A lone tryptophan stands on a helix of the target, a DUF2508 domain-containing protein from Desulfofundulus, in a site rich in leucines and arginines. The binder is a helical miniprotein of 91 residues. Every structure and binding verdict here comes from computation, not measurement.

Target: MQAVAVTWDEVRAALEAVEAARQRLDYADHPDLVDAAVLEMGAAEKRLNYLLRVARQNGGMSRGKDLYCR

Starting binder: SSLEKRLKELEKLTDDPEVIKRAKKIIKKIYKNSKSEKEAEEAVMNFFDFIDVAQISPRIFKKFLKNLKKIEKKAKGPEILEDMELDILMN

The predicted pose of the binder on its target:
Amino acid sequence: MQAVAVTWDEVRAALEAVEAARQRLDYADHPDLVDAAVLEMGAAEKRLNYLLRVARQNGGMSRGKDLYCR
Amino acid sequence: SSLEKRLKELEKLTDDPEVIKRAKKIIKKIYKNSKSEKEAEEAVMNFFDFIDVAQISPRIFKKFLKNLKKIEKKAKGPEILEDMELDILMN
């Protein structure tokens, strides 16, 4: 059974969310869109940092293909 | 062989010549220092995920490139790679 493991897919998604929010900030042409992009980027950065902290406690990331809990 | 397959897959993963050069040396060290071919394959696949993720962010990729020679020198097994990978991803 896979415990509280952090997968590369989770880290990839979190980092992609950070970069997507950064791009939205770069192209924002309205104050509300700037505010939305900043909030999105902050949330994504917090999730990325959380995942990486958990991965360090676990001794690394898994590939997420271990489904032996059946 | 498993090593030859992984080296071929590396060239599909990235076009950066410095990454290819250093990662080939790292992969060969992983196969040399692992207890089994299966252990080596798992470690290399994990390393490939790291390279893929590092390429998503220009800032992380720049840091990855700066540390690539250090990663190559310290690559002895999967545990050492994991610590260095996390350091690069975190900031």

Each mutant edits the binder and is compared with the baseline, the best design so far.

Problem: How is the favourability of binding affected by lysine in place of Gln55?

Solution: It is predicted to go up, and this mutant becomes the baseline. Neither side chain, on the binder's third helix, steadily touches the target, so any effect is presumably indirect. Elsewhere, binder Glu82 gains a hydrogen bond to the backbone of target Met61 and binder Asp83 pairs with target Arg56, while binder Asp49 loses its salt bridge to target Arg12.

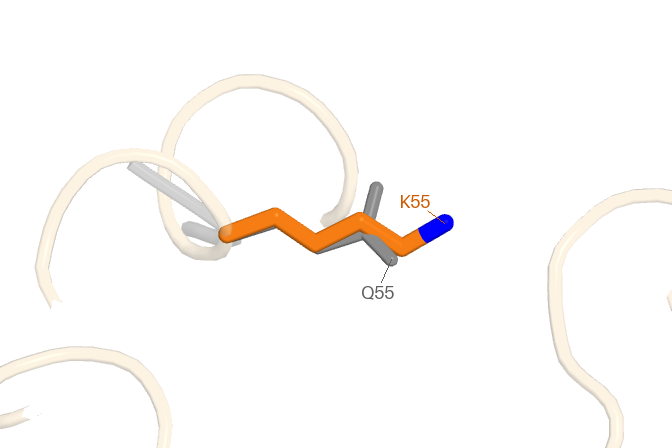
Lysine in place of Gln55, with old side chains gray, new ones orange and target residues blue, though none is near enough to appear here. Throughout, dashed lines are the polar contacts of just the one model drawn; the description keeps to bonds found in a majority of the models.

Problem: If the binder carried arginine in place of Val53, leucine in place of Ile60 and arginine in place of Met90, would binding get stronger?

Solution: No, it is predicted to weaken sharply, with no reliable docking. In the baseline, Val53 meets target Trp8 and Arg12, Ile60 meets target Leu15, and Met90 meets target Leu52 and Arg53. New positive charges beside the target's arginines may be repelled, but no edit is isolated.

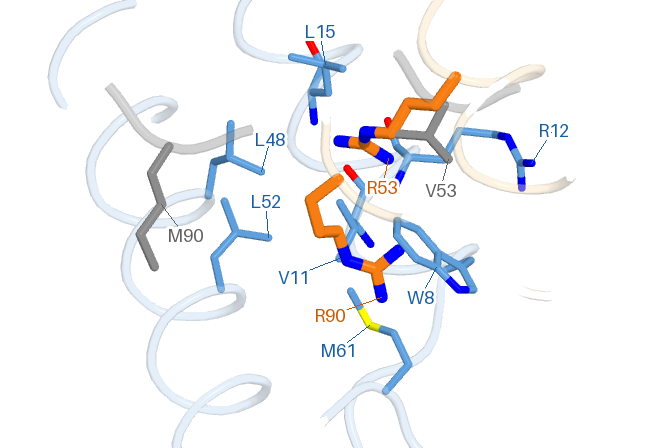
Arginines in place of Val53 and Met90, overlaid on the baseline's pose near target Trp8, Arg12 and Leu52.

Problem: Should I expect aspartate in place of Asn46, proline in place of Ser57 and aspartate in place of Leu86 to boost binding?

Solution: No, expect a steep decline and an uncertain placement. The baseline's Asn46 and Ser57 hydrogen-bond to target Trp8 and Glu19 respectively, and Leu86 rests against target Ala55 and Arg56. Proline lacks serine's hydroxyl and aspartate lacks leucine's nonpolar bulk, so either could contribute.

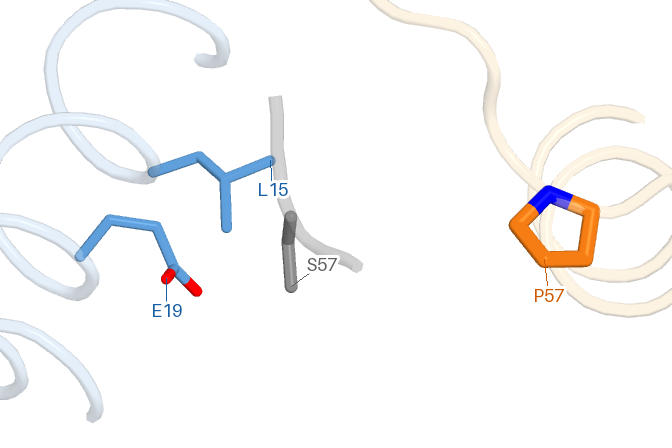
Proline in place of Ser57, overlaid on the baseline's pose beside target Leu15 and Glu19.

Problem: Which direction does affinity move with leucine in place of Ile56?

Solution: Predicted affinity stays about level, so the baseline stands. Isoleucine, at the end of the third helix, touches target Arg12, Leu15 and Glu16, whereas leucine keeps only Arg12. A similar nonpolar side chain apparently suffices.

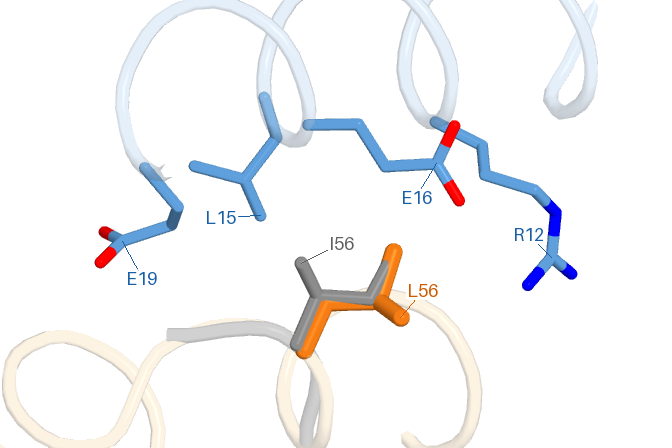
Leucine in place of Ile56, near target Arg12, Leu15 and Glu16.

Problem: Is the mutant with methionine in place of Glu42, glutamine in place of Asp49 and leucine in place of Val53 a weaker or stronger partner?

Solution: Weaker, the model suggests. Met42 newly reaches target Arg63, Gln49 keeps the contact with target Trp8, and Leu53 adds target Val11 and Leu15 to valine's neighbours. The added contacts do not explain the decline, though the binder does shed negative charge facing an arginine-rich surface.

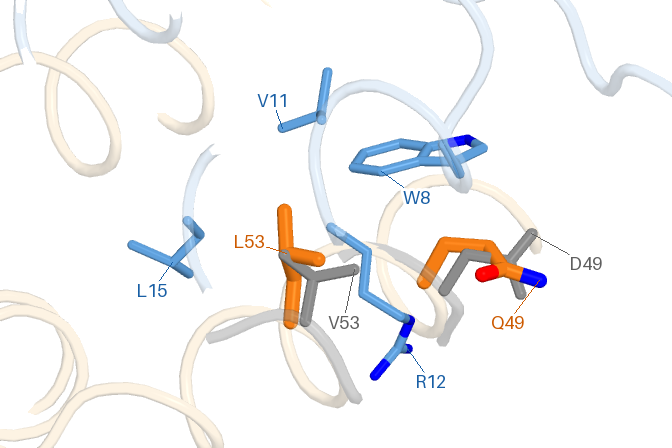
Leucine in place of Val53 and glutamine in place of Asp49, with target Trp8, Val11, Arg12 and Leu15.

Problem: Is the interaction likely to be reinforced by glutamine in place of Ile56, lysine in place of Glu85 and isoleucine in place of Met90?

Solution: No, it is predicted to be badly undermined, leaving no trustworthy arrangement. Glutamine makes a nonpolar contact with target Leu15 polar, lysine reverses a charge that only grazes target Trp8, and isoleucine stiffens the side chain beside target Leu52. Their effects cannot be separated.

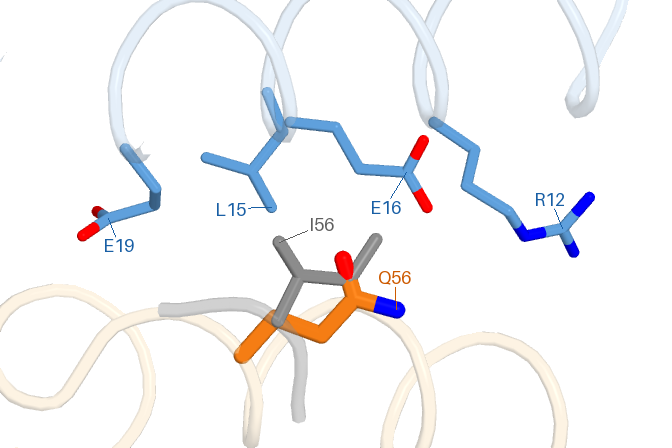
Glutamine in place of Ile56, near target Arg12, Leu15 and Glu16.

Problem: How is the favourability of binding affected by lysine in place of Ser57?

Solution: It goes far down in the prediction. Lysine, in the loop after the third helix, still touches target Leu15 and Glu19, but loses serine's hydrogen bond to Glu19 and brings positive charge close to target Arg22. Binder Glu82 also loses its hydrogen bond. These costs seem to outweigh gains elsewhere, including the restored bridge from binder Asp49 to target Arg12.

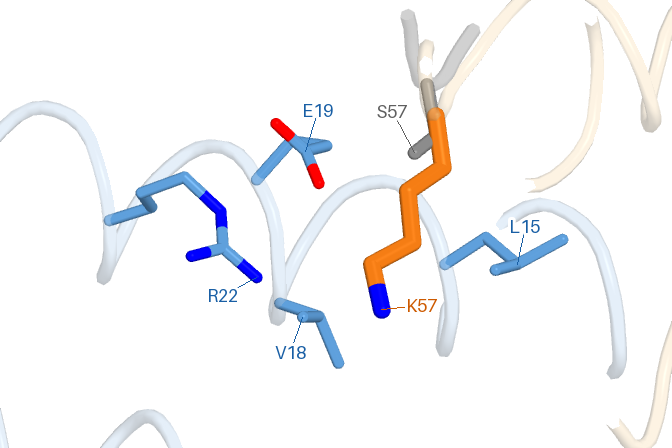
Lysine in place of Ser57, with target Leu15, Glu19 and Arg22.

Problem: If the binder carried only leucine in place of Val53, would binding get stronger?

Solution: No, it is predicted to weaken instead. Leucine again reaches target Val11 and Leu15 as well as Trp8 and Arg12, but binder Leu89 loses touch with Trp8. The larger side chain may crowd this spot, which could also account for the earlier decline with Leu53.

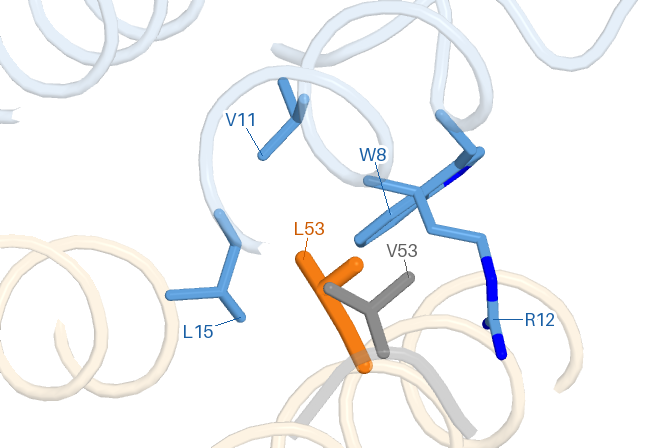
Leucine in place of Val53, among target Trp8, Val11, Arg12 and Leu15.

Problem: Should I expect tyrosine in place of Glu42 to boost binding?

Solution: No, expect little change, and the baseline stays. Glutamate, on the third helix, has no lasting target contact, while tyrosine leans against target Arg63. Aromatic rings can pair well with arginine, but this contact with a loop seems to add little.

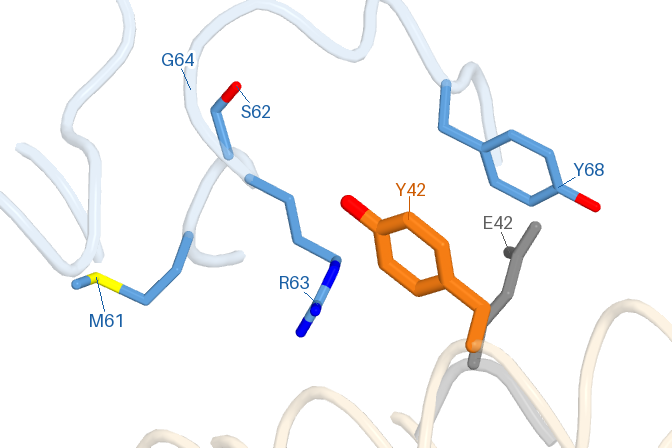
Tyrosine in place of Glu42, near target Met61, Arg63 and Tyr68.

Problem: Which direction does affinity move with asparagine in place of Val53, serine in place of Glu82 and valine in place of Met90?

Solution: Steeply downward in the model, which finds no dependable fit. Asparagine puts a polar group where valine meets target Trp8, serine may be too short to reach the backbone of target Met61, and valine offers target Leu52 less surface. Any of these could matter.

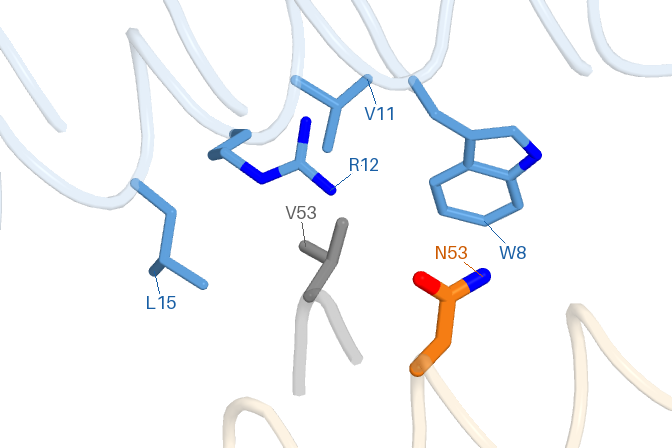
Asparagine in place of Val53, overlaid on the baseline's pose near target Trp8 and Arg12.

Problem: Is the mutant with arginine in place of Glu79 a weaker or stronger partner?

Solution: Weaker, by prediction. Neither residue, on the fifth helix, holds a target contact, but nearby Glu82 loses its hydrogen bond to target Met61. The charge reversal may be unfavourable near target Lys65.

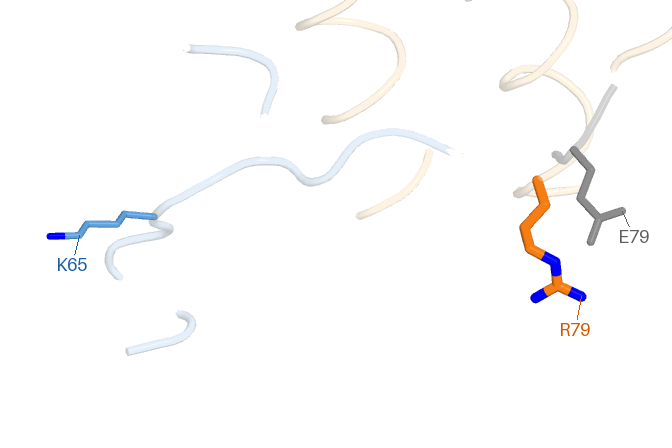
Arginine in place of Glu79, with target Lys65.

Problem: Is the interaction likely to be reinforced by leucine in place of Asn46, isoleucine in place of Phe50 and glutamate in place of Pro58?

Solution: No, it is predicted to be severely undermined. Asn46 and Phe50 both sit against target Trp8, the asparagine also hydrogen-bonding to it, whereas their replacements merely brush it. Glu58 loses proline's faint touch on target Glu19. The binder shifts, and although its Asp49 and Glu85 make new contacts with Trp8, losing the original fit around that ring is a plausible cause.

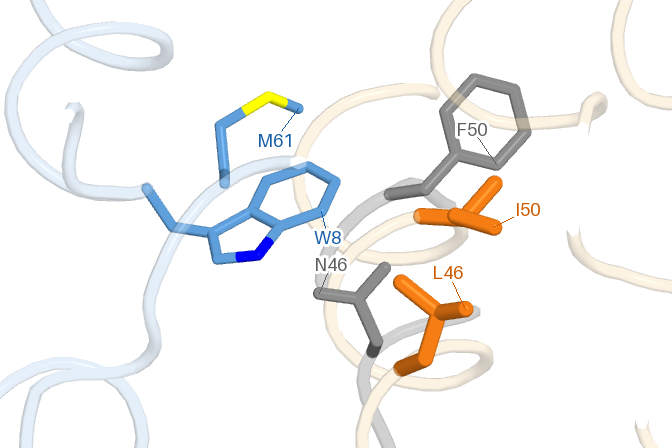
Leucine in place of Asn46 and isoleucine in place of Phe50, with target Trp8 and Met61.

Problem: How is the favourability of binding affected by threonine in place of Glu82, tyrosine in place of Asp83 and aspartate in place of Met90?

Solution: It is essentially unaffected in the prediction, so nothing is carried forward. Thr82 loses the hydrogen bond to target Met61, and Tyr83 loses the salt bridge to target Arg56. Asp90 trades methionine's contacts for its own bridge to Arg56, and binder Leu86 gains contacts with Arg56 and Met61. Gains and losses may cancel.

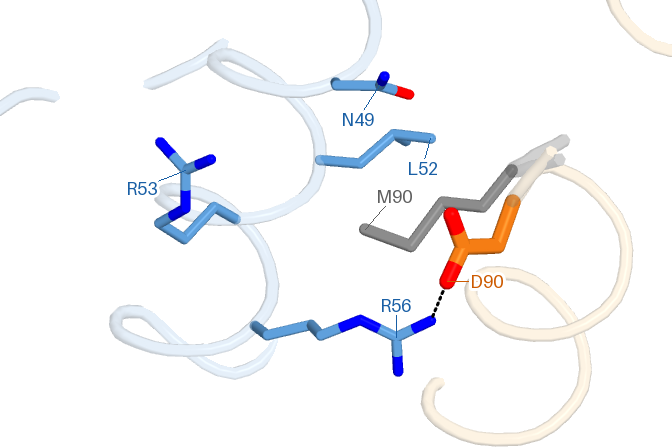
Aspartate in place of Met90, near target Leu52, Arg53 and Arg56.

Problem: If the binder carried alanine in place of Asn46, tryptophan in place of Ile56 and arginine in place of Asn91, would binding get stronger?

Solution: No, it is predicted to weaken greatly, with no convincing complex. Alanine cannot keep the hydrogen bond to target Trp8, tryptophan may be too bulky beside target Arg12 and Leu15, and arginine adds positive charge where the binder's tail skims target Asn49. No single cause is established.

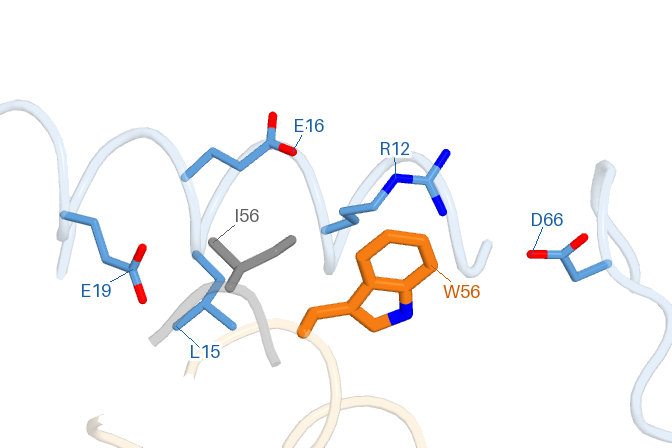
Tryptophan in place of Ile56, near target Arg12, Leu15 and Glu16.

Problem: Should I expect glutamate in place of Asp49, phenylalanine in place of Glu82 and histidine in place of Asn91 to boost binding?

Solution: Yes, a boost is predicted, and this mutant becomes the baseline. The longer Glu49 keeps target Trp8, reaches target Arg63 and forms a salt bridge with target Arg12. Phe82 gives up a hydrogen bond but lies across target Ala55, Gly59, Gly60 and Met61, where the glycines leave room for a flat ring. His91 meets target Glu45 and Leu48 and makes a backbone hydrogen bond with target Asn49. Binder Glu42 also pairs with target Arg63. The credit belongs to the edits as a group.

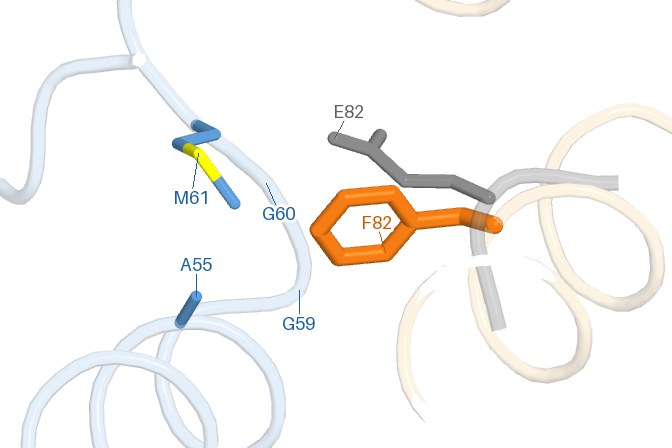
Phenylalanine in place of Glu82, with target Ala55, Gly59, Gly60 and Met61.

Problem: Which direction does affinity move with methionine in place of Phe50, isoleucine in place of Arg59 and tyrosine in place of Asp87?

Solution: Far downward, according to the prediction. Met50 still touches target Trp8, and Ile59 removes a like charge near target Arg22, but Tyr87 forfeits the salt bridge to target Arg56. Binder Asn46 sits less snugly on Trp8, and binder Phe82 slips off target Ala55 and Met61. Losing the bridge or the aromatic ring may loosen the interface.

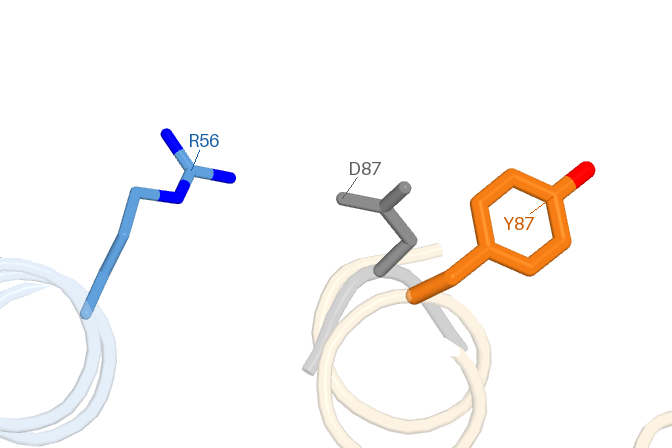
Tyrosine in place of Asp87, beside target Arg56.

The best design overall carries Lys55, Glu49, Phe82 and His91. It is predicted to bind far better than the starting binder, with a confidently modelled interface.

Final binder: SSLEKRLKELEKLTDDPEVIKRAKKIIKKIYKNSKSEKEAEEAVMNFFEFIDVAKISPRIFKKFLKNLKKIEKKAKGPEILFDMELDILMH

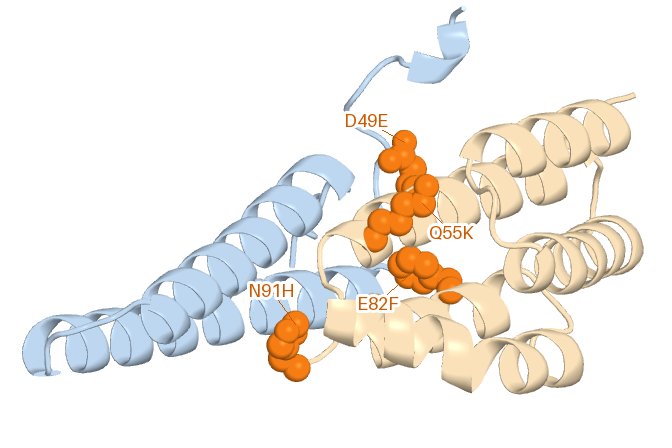
The final complex, with the target pale blue, the binder pale orange and side chains that differ from the start as orange spheres.

The predictions favour a close fit around target Trp8, supplied by the binder's hydrogen-bonding Asn46, aromatic Phe50, compact Val53 and nonpolar Leu89. Binder position 56 takes isoleucine or leucine, and position 57 suits a small hydrogen-bonding residue facing target Glu19. Acidic binder residues match the target's arginines: Glu49 with Arg12, Glu42 with Arg63, and Asp83 and Asp87 with Arg56. Binder Phe82 and Leu86 cover the region around target Ala55, and His91 extends the interface, although these positions are tested only in combinations.

The predictions disfavour leucine at binder position 53 and positive charge at 57 or 79. Combinations that disturb the binder's residues around target Trp8 mostly fare poorly, and extra contacts alone do not ensure better predicted binding.